# A minibinder against disease resistance protein RPM1

The starting design is an 88-residue minibinder that lays a helix and a strand against disease resistance protein RPM1 from Vigna. Every structure and binding outcome here is computed, not measured.

Target sequence, possibly a single domain: MDSLKGALGGNPCLRSLWIGKMDAECFPNEGLLPLSLTSLAISHCRNLKELDYKGLHQLSSLKTLSLCLCSNLQCLPEEGLPKSVSYLEIGECPLLKERCQKEGGKDWKKIAHIVTVKIW

Starting binder: QKKLKRILYVLRMLVSMKESLQKENNNTEFVFFDDDEDDEEEDELYNEFLKIFKEVIKILNSKGSKKEKIRKFRRVLRRFYEKFNKLQ

Modelled complex:
Amino acid sequence: MDSLKGALGGNPCLRSLWIGKMDAECFPNEGLLPLSLTSLAISHCRNLKELDYKGLHQLSSLKTLSLCLCSNLQCLPEEGLPKSVSYLEIGECPLLKERCQKEGGKDWKKIAHIVTVKIW
Amino acid sequence: QKKLKRILYVLRMLVSMKESLQKENNNTEFVFFDDDEDDEEEDELYNEFLKIFKEVIKILNSKGSKKEKIRKFRRVLRRFYEKFNKLQ
């Protein structure tokens, strides 16, 4: 985590962030991600249980969100995702996949408006 | 099968990174990958493709001109594609 904070602090104009094997249970902390961010990919974060809406909600430029191999990620934020998100990919996140099913998934309402959704 | 889907995902990520790098405007990229070697669970075949992905991480994080990074990136993508086609 400290390595990530240091790297992000040096680039206030960051547009694309690709994260792998981050050892955190909740991400992102409020204020951590720059407002310029348009693409966020999180993969192999096996301890990640929750996405923090306080860290996401002001990312009005965020278009692409990709979550892969986050086996303990339980649900999307209760408040949903930033409205700017138009591409959502969820791969090998079994708990989240179940939550995002059209039929009975508790998180389906949070993603039904997104132009492109890939879940596998 | 599940392993192929993982490999295709890596390919999509690589293509997206290459396209972003090529656009030249105020696009910046940052890749954080904590290589703690806790991946004993990972499929051996997937790990071979992940090695190629890690090479791209080094290219993107290196000091060098965009032109040089794009050239190296294309070479890595060619190797990824060749290895992927052998699975077909």
């Amino acid at each position: 985590m400290d390595s990530l904070k240091g790297a992000l602090g040096g680039n206030p104009c960051l547009r694309s962030l690709w994260i792998g094997k981050m050892d955190a249970e909740c991400f992102p902390n409020e204020g951590l991600l720059p407002l310029s961010l348009t693409s966020l990919a999180i993969s192999h974060c096996r301890n990640l249980k929750e996405l923090d809406y306080k860290g996401l909600h002001q990312l009005s430029s965020l278009k692409t969100l990709s979550l892969c191999l986050c086996s303990n990620l339980q649900c999307l934020p209760e408040e949903g995702l930033p409205k700017s998100v138009s591409y959502l990919e969820i791969g090998e996140c079994p708990l989240l996949k179940e939550r995002c099913q059209k039929e009975g998934g508790k998180d389906w309402k949070k993603i039904a408006h997104i132009v492109t959704v890939k879940i596998w | 099968q599940k392993k192929l889907k993982r490999i295709l995902y890596v390919l999509r990520m690589l293509v997206s990174m290459k396209e972003s790098l090529q656009k030249e405007n105020n696009n910046t990229e940052f890749v954080f990958f904590d290589d703690d070697e806790d991946d004993e669970e990972e499929d051996e075949l997937y790990n071979e493709f992940l090695k190629i992905f890690k090479e791209v991480i080094k290219i993107l994080n290196s000091k060098g001109s965009k032109k040089e990074k794009i050239r190296k990136f294309r070479r890595v993508l060619r190797r990824f594609y060749e290895k992927f086609n052998k699975l077909q």

On the binder's first helix, R6 and R12 form salt bridges with target E92 and E89, while Y9 rests against target S43, C68 and W120. The binder's strand pairs with the target backbone at S16, W18 and G20. An acidic loop then reaches target K21, and Y46 on the second helix hydrogen-bonds to target H44.

## Trial 1: E29H and F30T

Predicted engagement of the target by the E29H/F30T variant is essentially unchanged. On the strand, H29 adds a hydrogen bond to target S16, while the smaller T30 loses target A7 but keeps its backbone pairing. Binder D35 also loses its salt bridge to target K21. Gains and losses may cancel, and the starting design remains the current lead.

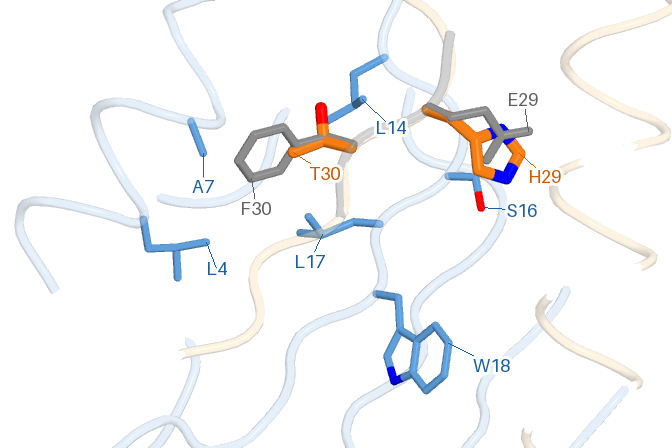
E29H and F30T near target A7, L14, S16 and L17, with old side chains gray, new ones orange and target residues blue. In every panel, a dashed line is a polar contact in that particular model; the discussion ignores those that don't recur across predictions.

## Trial 2: R6A

R6A versus the current lead: far weaker predicted binding. In the first helix, arginine lies against target L69 and pairs with target E92. Alanine has neither that reach nor that charge, but the variant cannot be placed reliably, so the cause is uncertain. R6 stays.

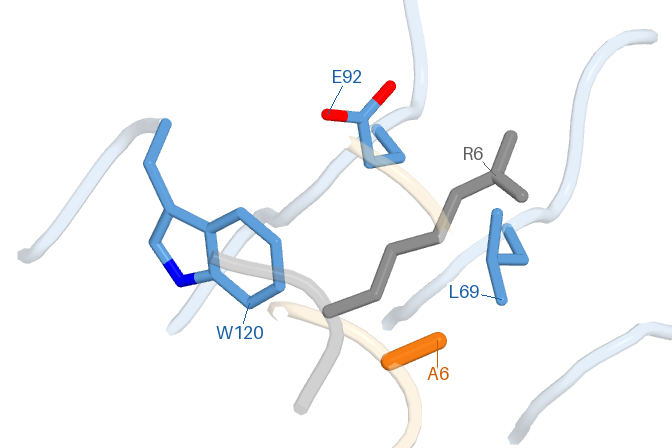
R6A with target L69, E92 and W120.

## Trial 3: F32L

The binder is changed by F32L, and predicted binding improves. The strand's phenylalanine touched target S3 and L4, whereas leucine meets target W18, G20 and K21 in a shifted pose. The strand slips in register, with binder E29 taking over from F30 in pairing with target S16 and W18. Binder Y9 gains a hydrogen bond to target S43, and binder N26 gains one to target N11. The benefit may come from this whole rearrangement, and the variant becomes the current lead.

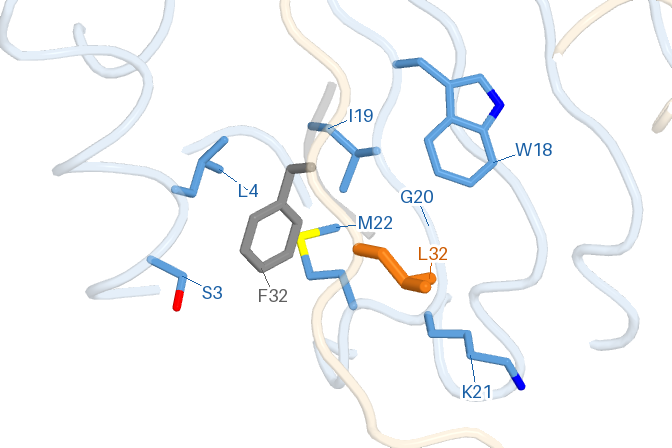
F32L with target S3, L4, W18, G20 and K21.

## Trial 4: E29L

For binding to the target, E29L is predicted to matter little. Leucine keeps the strand's backbone bonds and extends its nonpolar contact to target A7 and L8, while binder D35 regains target K21. The contacts do not explain the lack of benefit, and the mutation is set aside.

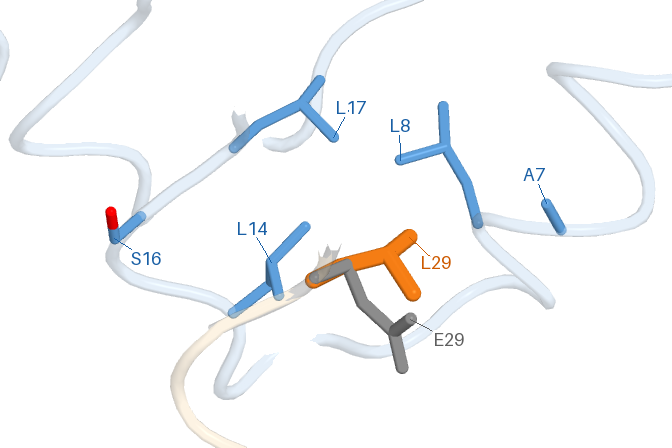
E29L with target A7, L8, L14 and L17.

## Trial 5: L32S and L50H

L32S and L50H on the binder: predicted binding sharply down against the current lead. Serine gives up the strand's packing against target W18 and K21, while H50 on the second helix reaches that lysine. Binder Y9 loses its hydrogen bonds to target W18 and S43. Lost nonpolar bulk at position 32 is a plausible cause, but the two mutations cannot be separated. Neither is kept.

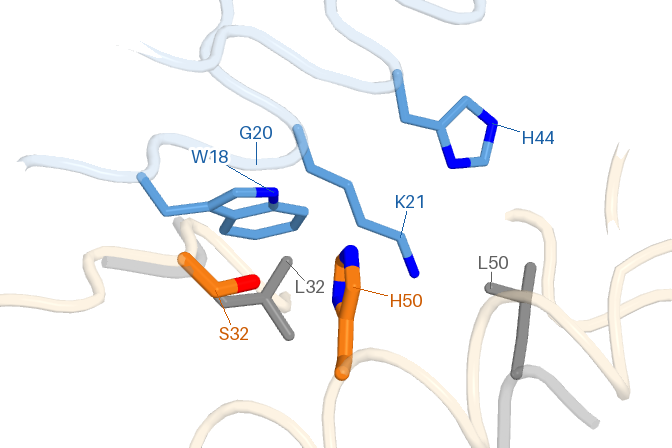
L32S and L50H with target W18, G20, K21 and H44.

## Trial 6: K2R and L50F

The K2R/L50F mutant is expected to bind more avidly than the current lead. In the first helix, R2 settles against target E92, which lysine only grazed. In the second, F50 covers target K21 and H44, where leucine hardly reached the histidine. Either larger side chain may help by closing a gap, and both are carried forward.

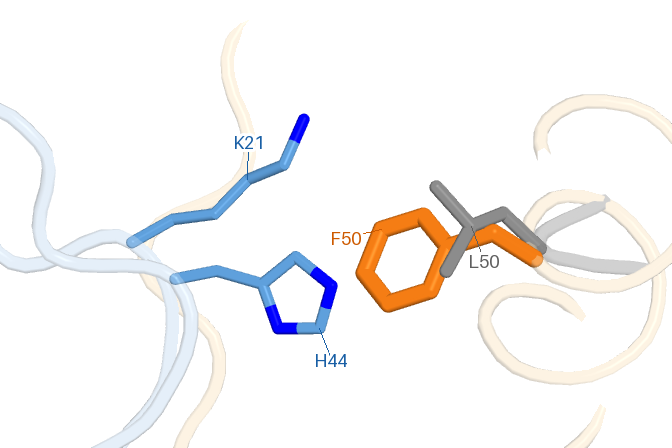
L50F with target K21 and H44.

## Trial 7: N27D and V56G

Modelled engagement of the target by the N27D/V56G variant intensifies. Loop residue D27 keeps asparagine's backbone bonds to target R15 and S16, and its charge may suit that arginine, although no salt bridge appears. Position 56, in the second helix, has no lasting target contact before or after. Binder Y9 regains packing against target S43. The credit is unclear, and both mutations join the current lead.

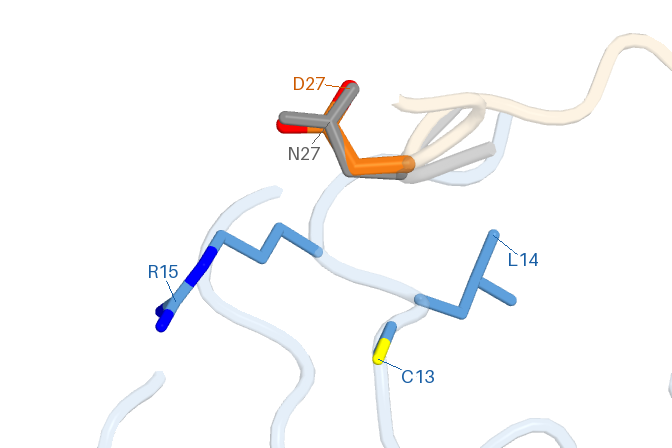
N27D with target C13, L14 and R15.

## Trial 8: Y9E and D27N

Y9E with D27N versus the current lead: much weaker in the prediction. Tyrosine hydrogen-bonds to target W18 and S43 and fits against target C68, L69 and W120. Glutamate retains only W120 and brings a negative charge near target E89. Reverting binder position 27 leaves its contacts intact, so Y9E is the likelier cause, though it is not tested alone. Both are dropped.

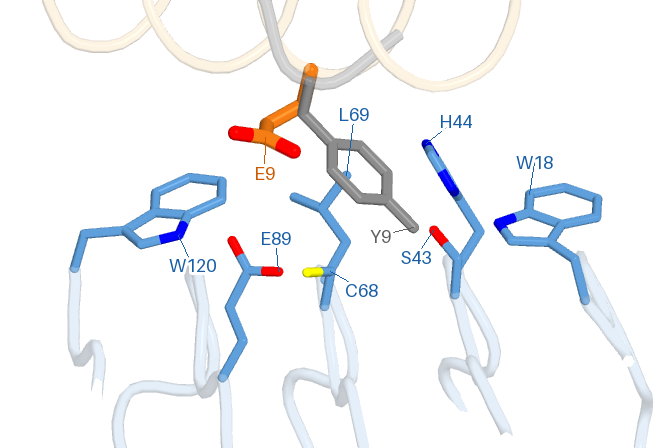
Y9E with target W18, S43, C68, L69, E89 and W120.

## Trial 9: R6G and D38E

The binder is changed by R6G and D38E, with little net effect on computed binding. Glycine loses the salt bridge to target E92, and loop residue E38 finds no steady partner. New contacts from binder D34 to target K21 and binder Y46 to target H44 may compensate. R6 thus looks dispensable in this setting, and the contrast with R6A on the starting design remains unexplained. The current lead stands.

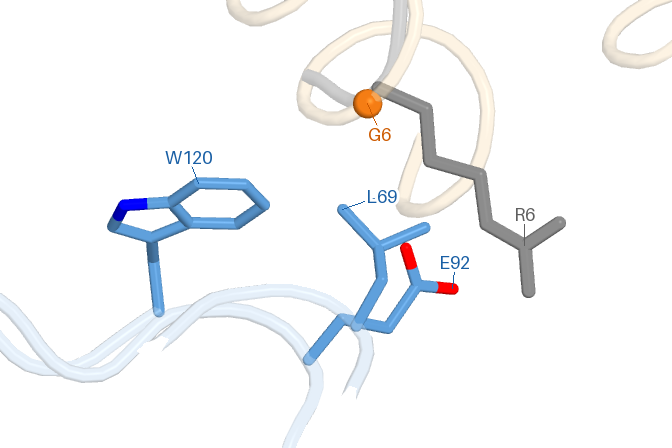
R6G with target L69, E92 and W120.

## Trial 10: F33G and D38N

For predicted binding, F33G with D38N is largely inconsequential. Glycine removes the loop's packing against target L4, I19, K21 and M22 but preserves the backbone bond to target G20. Binder N38 makes no stable contact. The backbone may matter more than the ring at position 33. Neither mutation is adopted.

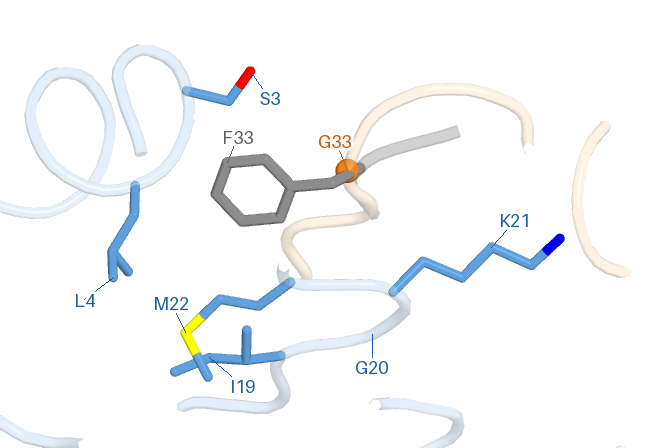
F33G with target L4, I19, G20, K21 and M22.

## Trial 11: E40F

E40F on the binder: predicted binding roughly flat against the current lead. The loop's glutamate had no steady partner, whereas phenylalanine reaches target H44 and L69. That added packing is apparently not enough by itself, and E40 stays.

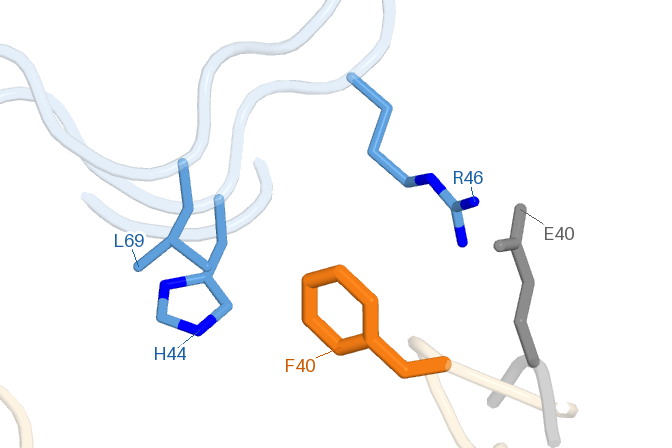
E40F with target H44, R46 and L69.

## Trial 12: D39P and E40F

The D39P/E40F mutant is predicted to bind more tightly than the current lead. Neither original acid held the target. Now F40 lies on target L69, displacing binder R6 or at least replacing its contact, and P39 brushes target H44 and R46. Binder E37 gains a backbone hydrogen bond to target K21. Since E40F alone is neutral, proline makes the difference, perhaps by stiffening the loop. Both are carried forward.

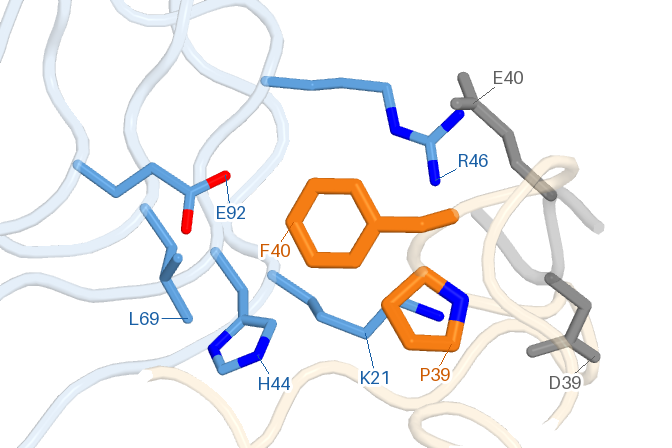
D39P and E40F with target K21, H44, R46 and L69.

## Trial 13: T28V and E29L

Computed engagement of the target by the T28V/E29L variant stays about level. V28 touches target S16 as threonine did, and L29 adds target A7 and L17 while preserving the strand pairing. Extra nonpolar contact at binder position 29 again brings no evident gain, and neither is kept.

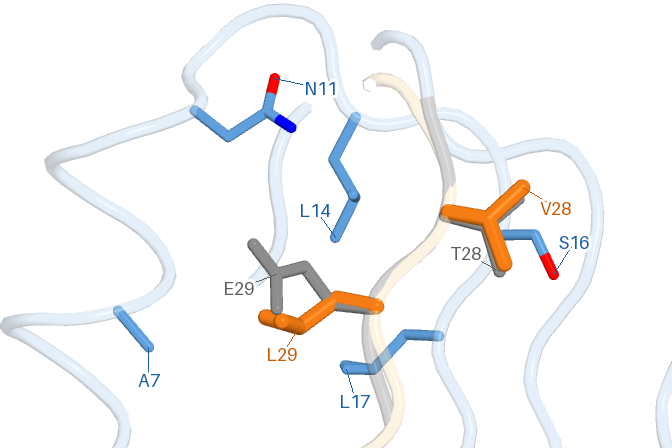
T28V and E29L with target A7, L14, S16 and L17.

## Trial 14: T28F and F40N

T28F with F40N versus the current lead: weaker modelled binding. F28 still touches only target S16, while the polar N40 leaves target L69. Binder D35 and E37 both release target K21. This points toward a loosened loop, without excluding an effect of T28F. Both are rejected.

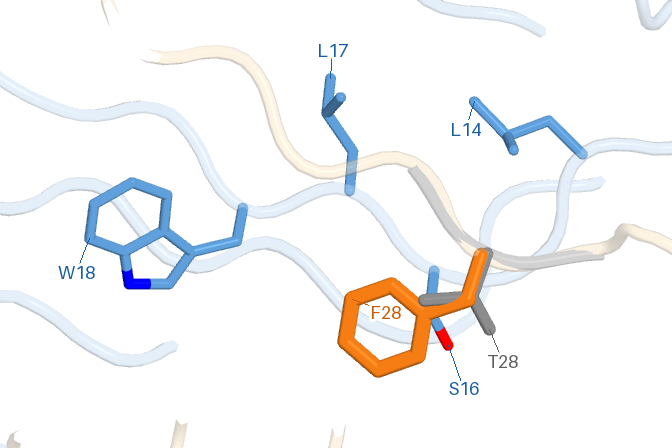
T28F with target L14, S16, L17 and W18.

## Trial 15: K5R

The binder is changed by K5R, and no appreciable effect on binding is predicted. Both long, positive side chains lie against target W120 from the first helix, so they seem interchangeable here. K5 stays.

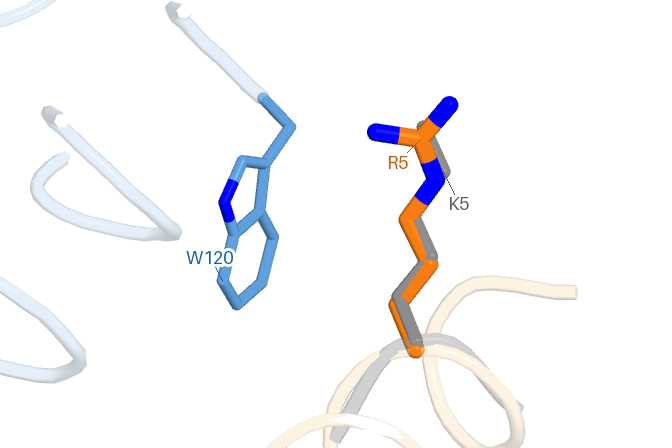
K5R with target W120.

## Trial 16: E29Q and K86A

For binding to the target, E29Q with K86A is expected to make little difference. Glutamine keeps the contact with target L14 and the strand's backbone bonds, suggesting that the charge is unnecessary. Position 86, in the third helix, has no steady target contact either way. The current lead is retained.

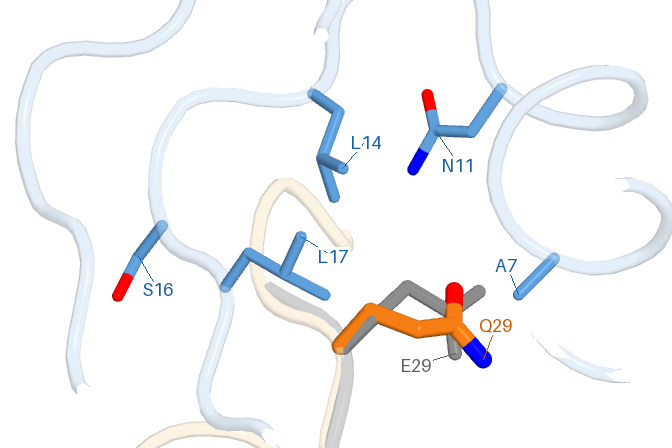
E29Q with target A7, L14, S16 and L17.

## Trial 17: V31M and L32S

V31M and L32S on the binder: predicted binding down against the current lead. Methionine extends the strand's packing to target A7 and L17, but serine only skims target W18, G20 and K21. Binder F33 and D35 also lose target K21, although binder D34 gains a backbone bond to it. Both variants containing L32S fare worse, which implicates serine without isolating it. The pair is discarded.

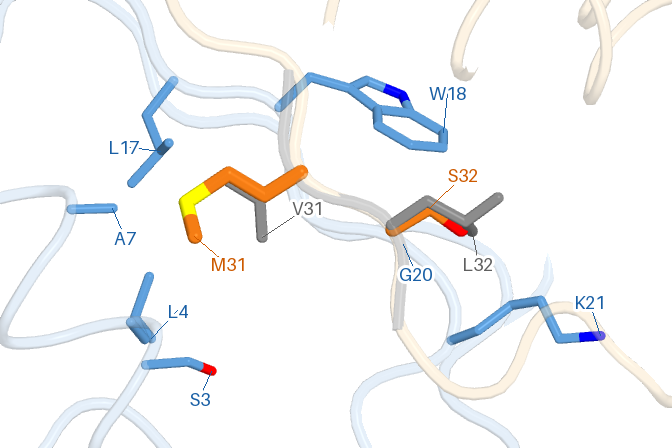
V31M and L32S with target L4, A7, L17, W18, G20 and K21.

## Trial 18: F30I and F40R

The F30I/F40R mutant is expected to bind less avidly than the current lead. I30 keeps the strand's contact with target W18, but R40 leaves target L69 and puts a positive charge near target R46. Binder D35 and E37 again release target K21. Repulsion and lost loop packing are plausible causes, though F30I may contribute. Neither is kept.

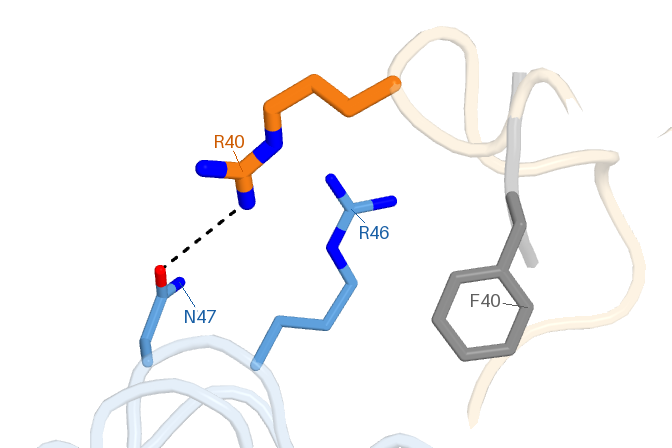
F40R with target R46 and N47, the old binder laid onto the new pose.

## The final design

The best design comes from trial 12 and carries K2R, N27D, F32L, D39P, E40F, L50F and V56G. It is predicted to bind far better than the start, with a confidently modelled interface.

Final binder: QRKLKRILYVLRMLVSMKESLQKENNDTEFVLFDDDEDPFEEDELYNEFFKIFKEGIKILNSKGSKKEKIRKFRRVLRRFYEKFNKLQ

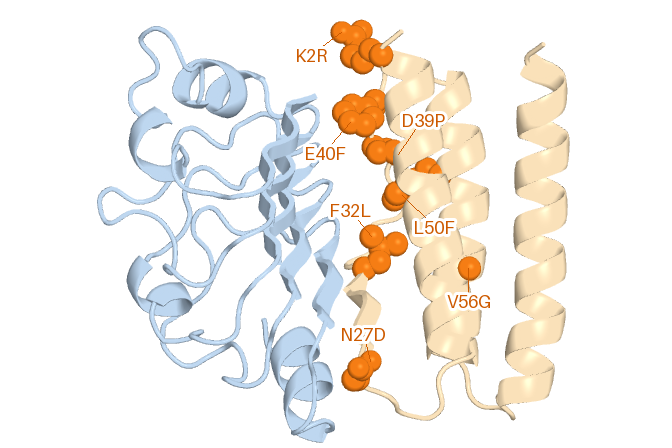
The final complex, with the target pale blue, the binder pale orange and side chains that differ from the start as orange spheres.

## What this target wants from a binder

The predictions favor a binder strand paired with the target backbone from R15 to G20, with leucine at binder position 32 against target W18 and K21. Binder positions 29 and 33 tolerate side-chain changes that leave their backbone bonds intact, and added packing at 29 earns little.

On the first helix, they favor tyrosine at position 9, which offers both a ring and hydrogen bonding among target W18, S43, C68, L69 and W120. Positive side chains at binder positions 2, 6 and 12 face target E92 and E89, though the need for R6 depends on context.

Further along, the favored loop has P39, an aromatic F40 on target L69, and D35 and E37 holding target K21. Binder F50 covers target K21 and H44. The choices to avoid, each inferred from paired mutations, are a small polar residue at binder position 32, an acid at 9 near target E89, and a polar or positive residue at 40 near target R46.